Q: The target is D-glycero-beta-D-manno-heptose 1-phosphate adenylyltransferase, a bacterial enzyme: MKIRESSPALRDELSQRPAEKIVFTNGVFDLLHPGHIQLLQYAREQGDILVVGVNDDASVRRLKGEKRPLFPLNERMEILAALECVDFVVPFSEDTPLQLIQALGNIDVLVKGGDYAPGQVVGRQEVEGRGGKLCLFKLAEKYSTSALIDKIVKNF

The starting design is a 77-residue minibinder: SNRKIELIEILADILSASAEDDEDARRFLREQLKKSDDEDELVERLREVYEKFKEKFDYSEEIKETMERILEELESL

Computed backbone of the complex, before any changes:
């Protein structure tokens, strides 16, 4: 229900909601921590519907190596779908969410976590070109998946 | 140019996703991106980030080829 494939049907469904502001954010979301929750809650607050793009397993392995992800895609998506602030969860196989953003086509707000400058955000041109906007969310430095893994290894 | 900006955005996203779980890498990337006053300087800084991250992270050959192709095109523009 919340877990969807990128498809013309999903694009059409989103296009039939012109009164609802559609928000997009993306990430790996492997081994969730409060920093992830803060980003997702912030993103949901920017509109009415939150669509979360999630890297598939092969995409994660290309970026982070063979030891990641800790949770396979179906489990990462299941966990995200359980969050009250998340309305749709959509996987992508590419190295960036650009193609997914283009395929969805109805994004009013692009939310990006991290330390980007606005001119360095993939998908910005697509979203702003359709009249949407970009919101940058500053990630809390206190939380990271690597730090959590290190803490576990050190204490056990 | 739109092409140059697009490639910068793609490369920055890949590098940022790589560094997501590594505080030192995130800080380095942020500092290199801040230092850049124009697109040519930004491309030089992105090359420096890539060369450092290539030694730090266990990238697949596929993603290295992708980032190298992007950098080569940027450096020719």
């Amino acid at each position: 229900m919340k877990i969807r494939e990128s498809s013309p049907a999903l694009r059409d469904e989103l296009s039939q909601r012109p009164a609802e502001k559609i928000v997009f954010t993306n990430g790996v979301f492997d081994l969730l921590h409060p920093g992830h929750i803060q980003l997702l809650q912030y993103a949901r607050e920017q509109g009415d519907i939150l669509v979360v793009g999630v890297n598939d397993d092969a995409s994660v392995r290309r970026l982070k190596g063979e030891k990641r992800p800790l949770f396979p895609l179906n489990e990462r998506m299941e966990i995200l779908a359980a969050l009250e602030c998340v309305d749709f969860v959509v996987p992508f196989s590419e190295d960036t969410p650009l193609q997914l953003i283009q395929a969805l086509g109805n994004i009013d707000v692009l939310v990006k976590g991290g330390d980007y400058a606005p001119g360095q955000v993939v998908g910005r041109q697509e979203v702003e070109g359709r009249g949407g906007k970009l919101c940058l969310f500053k990630l809390a430095e206190k939380y990271s998946t690597s730090a959590l893994i290190d803490k576990i290894v050190k204490n056990f | 140019s739109n092409r140059k900006i697009e490639l910068i955005e793609i490369l920055a996203d890949i590098l940022s996703a790589s560094a997501e779980d590594d505080e030192d890498a995130r800080r380095f990337l942020r500092e290199q991106l801040k230092k850049s006053d124009d697109e040519d300087e930004l491309v030089e800084r992105l090359r420096e980030v890539y060369e450092k991250f290539k030694e730090k992270f266990d990238y697949s050959e596929e993603i290295k080829e992708t980032m190298e192709r992007i950098l080569e095109e940027l450096e020719s523009l």

How does it sit?

A: Every structure and effect here is predicted, and none is measured. The binder's first helix lies against the target's Thr96, Lys112, Tyr116 and Gln120, and the following loop reaches the target's Lys64 and Ser146. Helix 2 faces the target's Asp115 and Glu141, while helix 4 rests on its Arg62 and Leu63.

Q: The first mutant has E23Q, R30E and L42M. In helix 2, Glu23 sits near the target's like-charged Glu141, and Arg30 forms salt bridges with Asp115 and Glu141. Leu42, in helix 3, grazes Gln120. Would switching improve the design?

A: Yes, a predicted improvement, and all three replacements are kept. Gln23 hydrogen-bonds to the target's backbone at Glu141 and Lys142, plausibly relieving repulsion. Glu30 lies along Gly114 to Tyr116, bonding to Asp115's backbone despite their like charges. Met42 still only grazes Gln120. The credit cannot be divided.

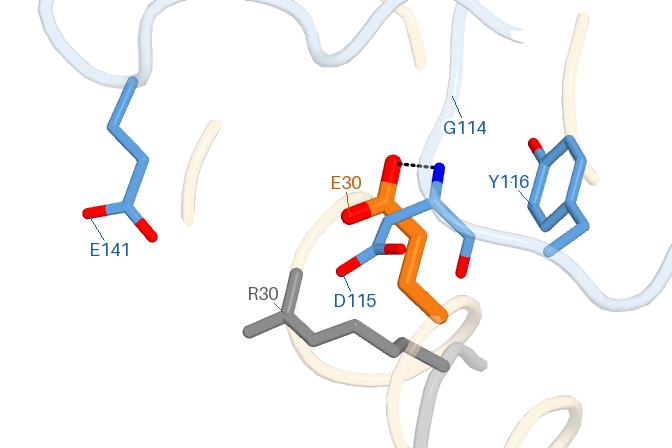
R30E beside the target's Asp115, Tyr116 and Glu141, with the old side chain gray, the new one orange and target residues blue. The close-ups each come from a single predicted structure, whose polar contacts are dashed; the text follows the consensus of the predictions, so the two can differ.

Q: Next come D21K and M42L. Loop residue Asp21 pairs with the target's Lys64 and Arg68 and hydrogen-bonds along Ser144 to Ser146; Met42 brushes Gln120. Would these strengthen the grip?

A: No, the predicted grip is far weaker, with no reliable pose. Lysine probably faces repulsion from aspartate's positive partners.

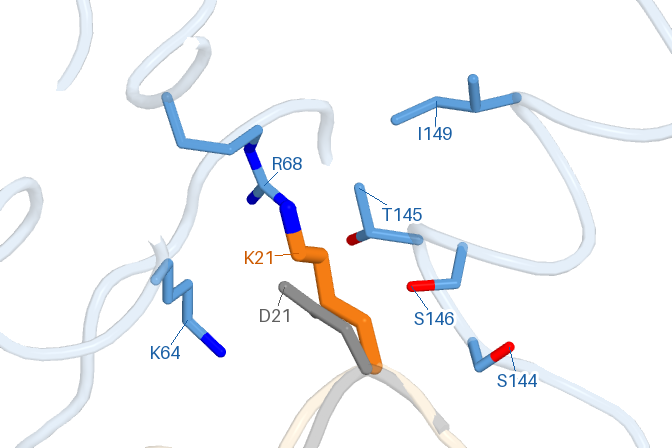
D21K laid onto the earlier pose, near the target's Lys64, Arg68 and Thr145.

Q: Is E30Y with M42F a gain-of-binding mutant? Glu30 lies along the target's Gly114 to Tyr116, and Met42 skims Gln120.

A: No, it loses predicted binding. Phe42 packs against the target's Gln120, but Tyr30 keeps only Asp115 and drops the backbone hydrogen bond, a possible cause.

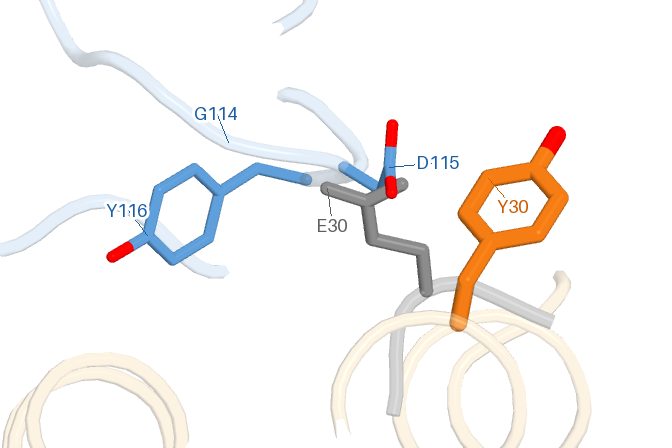
E30Y beside the target's Gly114, Asp115 and Tyr116.

Q: Take E6N with D21F. Glu6, in helix 1, grazes the target's Gln125, and Asp21 pairs with Lys64 and Arg68. Better or worse than the best design so far?

A: Far worse by prediction, and no placement is trustworthy. Phenylalanine cannot supply aspartate's charge or side-chain hydrogen bonds, which may explain it.

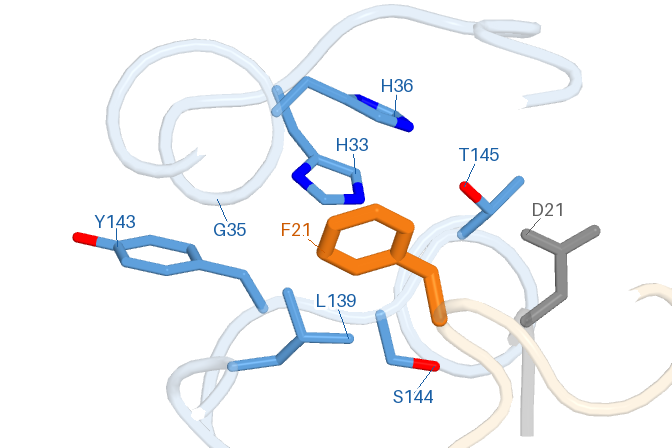
D21F with the target's His36, Tyr143 and Thr145.

Q: Should E9N with Q23M leave binding intact? Glu9, in helix 1, covers the target's Gly119 to Val122 and bonds to Arg124 and Gln125. Gln23 bonds to the backbone at Glu141 and Lys142.

A: Binding is expected to worsen. Asn9 bonds to the target's Gly119 backbone but seems too short for Arg124 and Gln125. Met23 touches Glu141 without the hydrogen bonds.

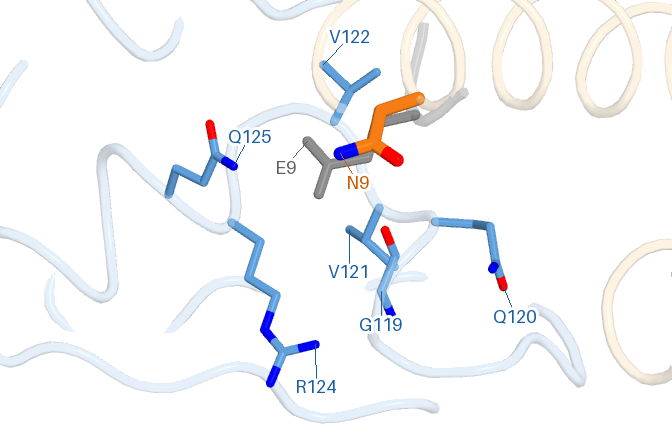
E9N beside the target's Gly119 to Val122, Arg124 and Gln125.

Q: How would E9Q with I14V affect complex formation? Glu9 has those same partners, and Ile14, also in helix 1, rests on the target's Asp95 and Thr96.

A: It is predicted to be about unchanged, so neither is kept. Gln9 loses the target's Arg124, retains Gln125 and bonds to Gly119's backbone. The smaller Val14 makes only glancing contact. Opposing effects might cancel.

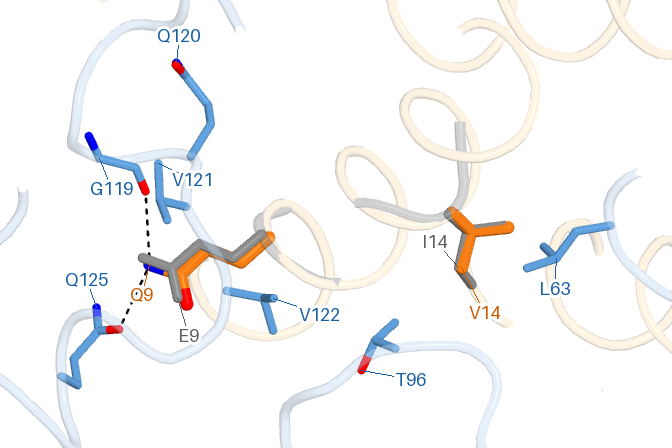
E9Q and I14V with the target's Leu63, Thr96, Gly119 and Gln125.

Q: In helix 1, Ala12 grazes the target's Gln120, while Asp13 touches Thr96 and Val122 and pairs with Lys112. Would A12I with D13S improve on the best design so far?

A: Yes, the prediction improves, and both carry forward. Ile12 packs against the target's Tyr116 and Gln120. Ser13 keeps Thr96 and Val122 without the salt bridge. Added nonpolar contact may outweigh that loss.

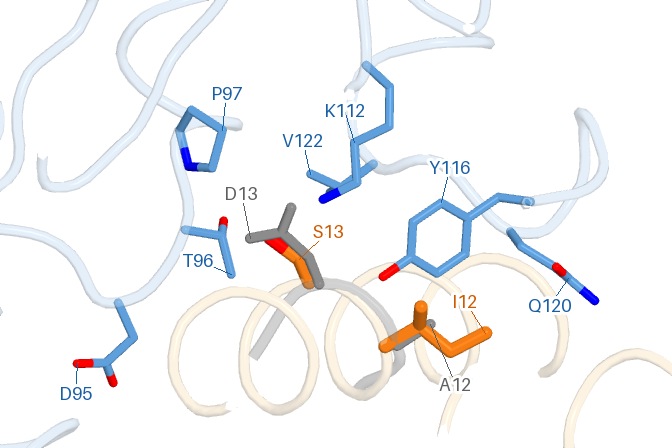
A12I and D13S among the target's Thr96, Lys112, Tyr116, Gln120 and Val122.

Q: Would E9Q with Y59M tighten the hold? Glu9 still bonds to the target's Arg124 and Gln125, and loop residue Tyr59 leans on Leu63.

A: Yes, modelled binding strengthens, and both stay. Gln9's amide bonds to the target's Gln125 and the backbones of Gly119 and Val121, while Met59 only brushes Arg62 and Leu63. The binder's Glu20 also settles against the target's Gly27 and Val28. E9Q appeared in a neutral mutant earlier, so its own share is uncertain.

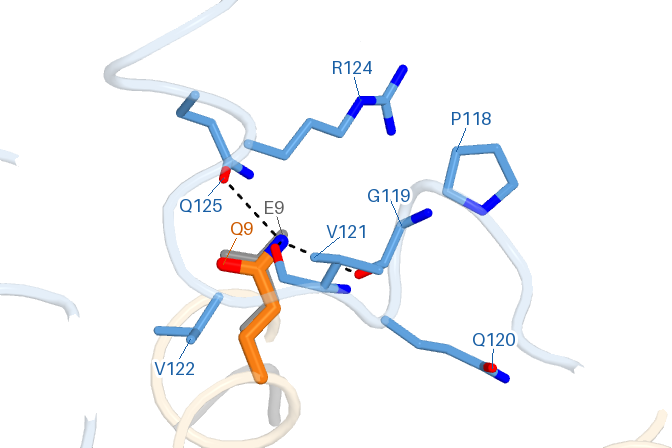
E9Q beside the target's Gly119, Val121, Arg124 and Gln125.

Q: Do D22E, E30Y and K34E gain binding? Loop residue Asp22 touches the target's Ser146. In helix 2, Glu30 bonds to Asp115's backbone and Lys34 pairs with its charge.

A: No, the predicted loss is large, and the binder shifts. Glu22 pairs with the target's Lys64 and Tyr30 lies along Asp115 to Ala117, but Glu34 has no lasting partner. Losing both bonds to Asp115 is a likely contributor.

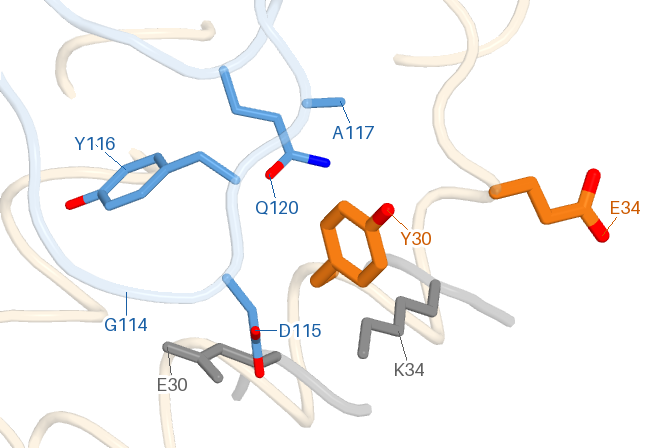
E30Y and K34E near the target's Asp115, Tyr116 and Ala117.

Q: Consider I10E, L33R and D58G. Ile10 in helix 1 skims the target's Thr96 and Val122, Leu33 in helix 2 packs against Tyr116 and Gln120, and loop residue Asp58 grazes Gly65. Better or worse?

A: Worse; computed binding drops. Glu10 and Gly58 remain marginal. Arg33 keeps the target's Tyr116 and hydrogen-bonds to Gln120 and Asp115's backbone. Those bonds may not repay burying a charge where leucine sat.

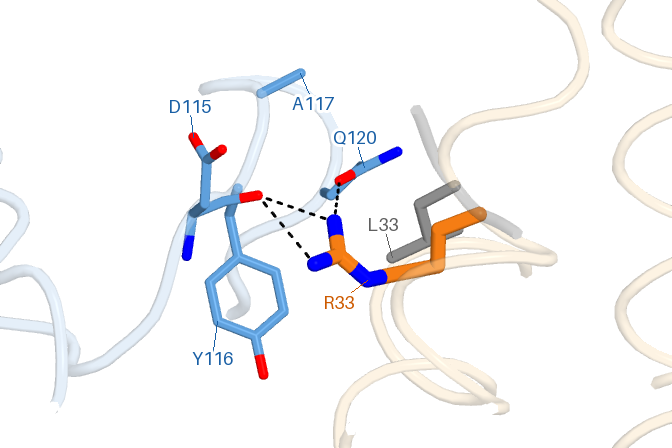
L33R beside the target's Asp115, Tyr116 and Gln120.

Q: Would I12L, L33M and D58S leave binding intact? Ile12 and Leu33 each touch the target's Tyr116 and Gln120; Asp58 brushes Gly65.

A: It is predicted to become far worse. Leu12 keeps only the target's Gln120, Met33 only Tyr116, and Ser58 skims Leu63. Side-chain shape appears to matter here, beyond being nonpolar.

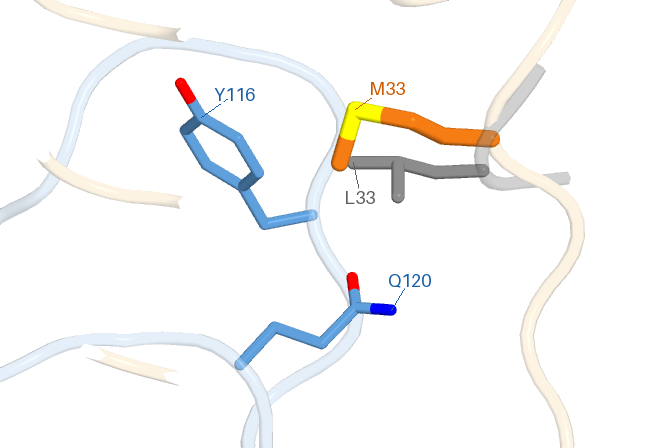
L33M against the target's Tyr116 and Gln120.

Q: What do E30F and L33M do to complex formation? Glu30 bonds to the target's Asp115 backbone, and Leu33 covers Tyr116 and Gln120.

A: It is predicted to be strongly disfavoured, with no dependable pose. Phenylalanine cannot make glutamate's hydrogen bond, though Met33 may share the blame.

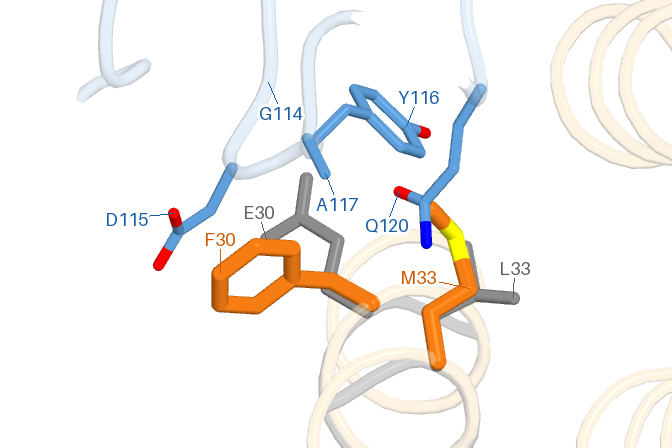
E30F and L33M laid onto the earlier pose, by the target's Asp115, Tyr116 and Gln120.

Q: Glu6 now has no lasting contact, and Lys34 pairs with the target's Asp115. Would E6R with K34R be an improvement?

A: No, a large predicted setback, leaving the pose unresolved. Arginine preserves lysine's charge, and the contacts do not explain this result.

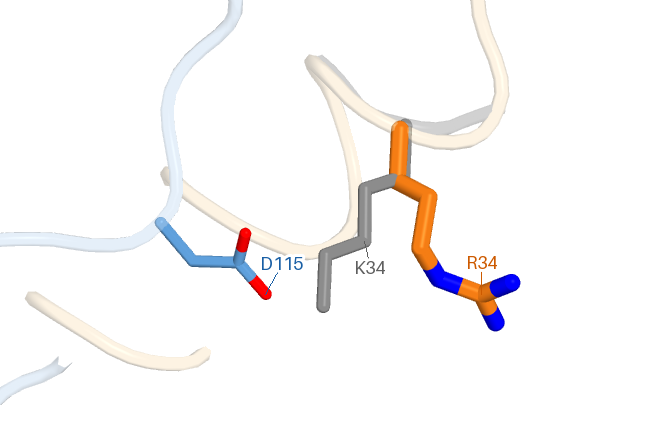
K34R laid onto the earlier pose, near the target's Asp115.

Q: Would A19S with F57L strengthen the grip? Ala19 in helix 1 grazes the target's Lys64. Phe57 in helix 3 packs against it and bonds backbone to backbone with Gly65.

A: No, the modelled grip weakens greatly. Neither new residue holds a contact, and the binder's Ser18 loses its bond to the target's Lys64, although Glu20 gains a salt bridge there. The ring may have been steadying that loop.

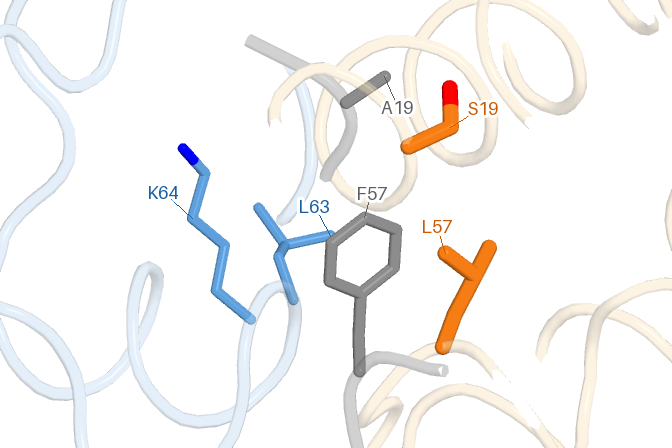
F57L and A19S near the target's Leu63 and Lys64.

Q: Is Q9E with M59R a gain? Gln9 bonds to the target's Gly119, Val121 and Gln125, and Met59 brushes Arg62 and Leu63.

A: No, it loses predicted binding. Glu9 recovers the target's Arg124 but gives up the backbone bonds. Arg59 bonds to the backbones of Leu63 and Lys64, while the binder's Ser18 and Glu20 lose contacts. The new bonds may come at their expense.

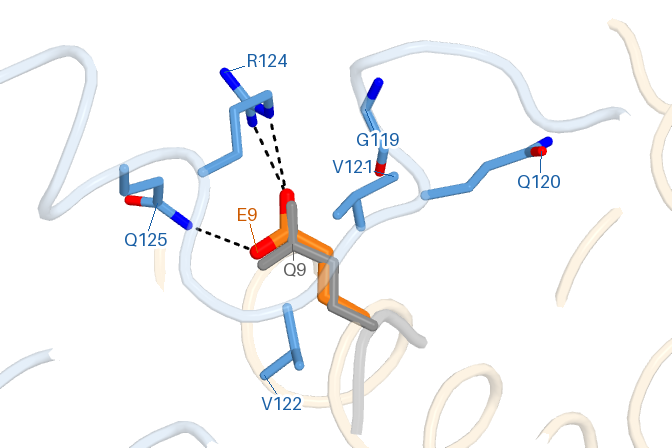
Q9E beside the target's Gly119, Val121, Arg124 and Gln125.

Q: Is D21W with K34R worth ordering? Asp21 now hydrogen-bonds with the target's Thr145 and Ser146, and Lys34 pairs with Asp115.

A: No, predicted binding falls sharply. Yet Trp21 packs widely, including against the target's His33, His36 and Tyr143, and Arg34 keeps the salt bridge. Gln9 and Leu29 lose contacts elsewhere on the binder, but the size of the drop is unexplained.

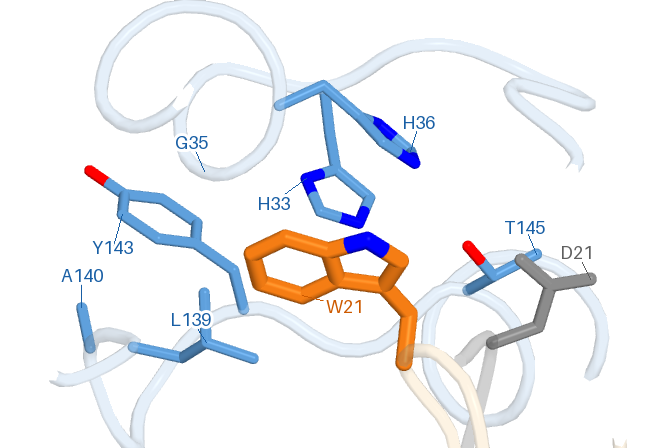
D21W among the target's His33, His36, Leu139, Tyr143 and Thr145.

Q: Should E20Y with R27N change binding? Glu20, ending helix 1, bonds to the target's backbone at Val28 and Phe29. Arg27 in helix 2 pairs with Glu141.

A: Yes, much for the worse in the prediction, with no credible pose. Tyrosine probably fits the carboxylate's site poorly, and asparagine cannot form the salt bridge.

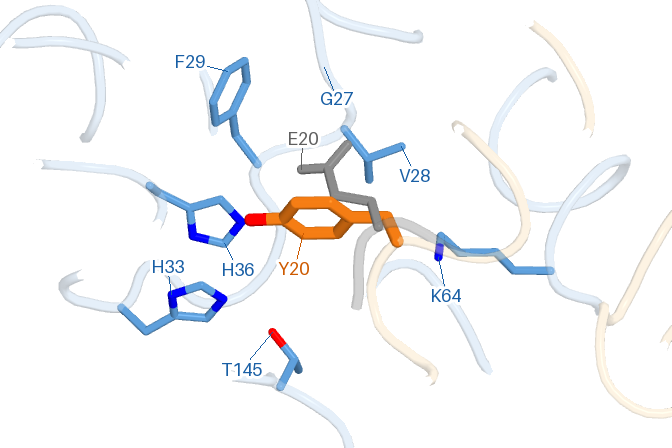
E20Y laid onto the earlier pose, by the target's Gly27, Val28 and Phe29.

Q: How do I12D, R26K and I63L affect the complex? Ile12 touches the target's Tyr116 and Gln120. Arg26 in helix 2 touches Leu139 and bonds to Ala140's backbone. Ile63 in helix 4 rests on Arg62, Leu63 and Asp95.

A: Its formation is predicted to be disfavoured. Asp12 bonds to the target's Lys112 and Tyr116, Lys26 loses Ala140, and the binder's Leu63 keeps isoleucine's partners. Burying aspartate may cost more than its bonds return.

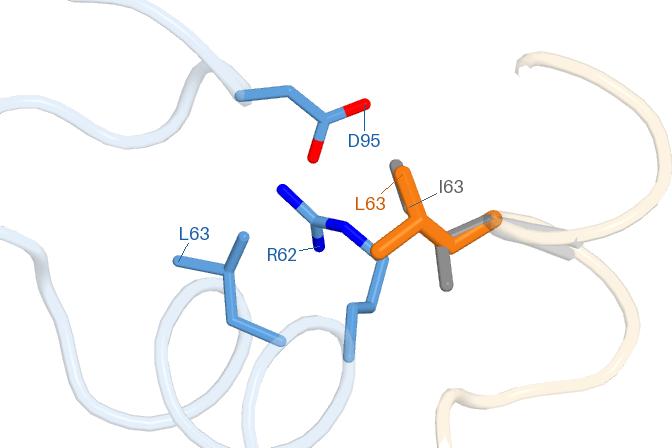
I63L against the target's Arg62, Leu63 and Asp95.

Q: Which design is best overall?

A: The one carrying E9Q, A12I, D13S, E23Q, R30E, L42M and Y59M, predicted to bind far better than the start, with a confidently modelled interface: SNRKIELIQILISILSASAEDDQDARRFLEEQLKKSDDEDEMVERLREVYEKFKEKFDMSEEIKETMERILEELESL

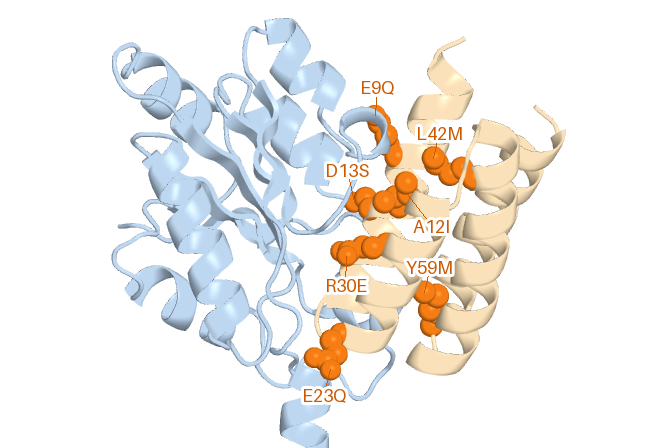
The final complex, with the target pale blue, the binder pale orange and side chains that differ from the start as orange spheres.

Q: What does this target want from a binder?

A: The predictions favor nonpolar Ile12 and Leu33 over the target's Tyr116 and Gln120, and aromatic Phe57 against its Lys64. They favor polar side chains suited to its exposed backbone: Gln9 at Gly119 and Val121, Glu20 at Val28 and Phe29, Arg26 at Ala140 and Glu30 at Asp115. Small, acidic Asp21 suits the target's Thr145 region, while positive Arg27 and Lys34 meet its Glu141 and Asp115.

They disfavor aromatic rings at binder positions 20, 21 and 30, lysine at 21, charges at 12 and 33, and even conservative replacements at 12, 33 and 34. Extra salt bridges or wider packing do not guarantee a better prediction. Since every mutant combines replacements, each of these preferences remains an inference.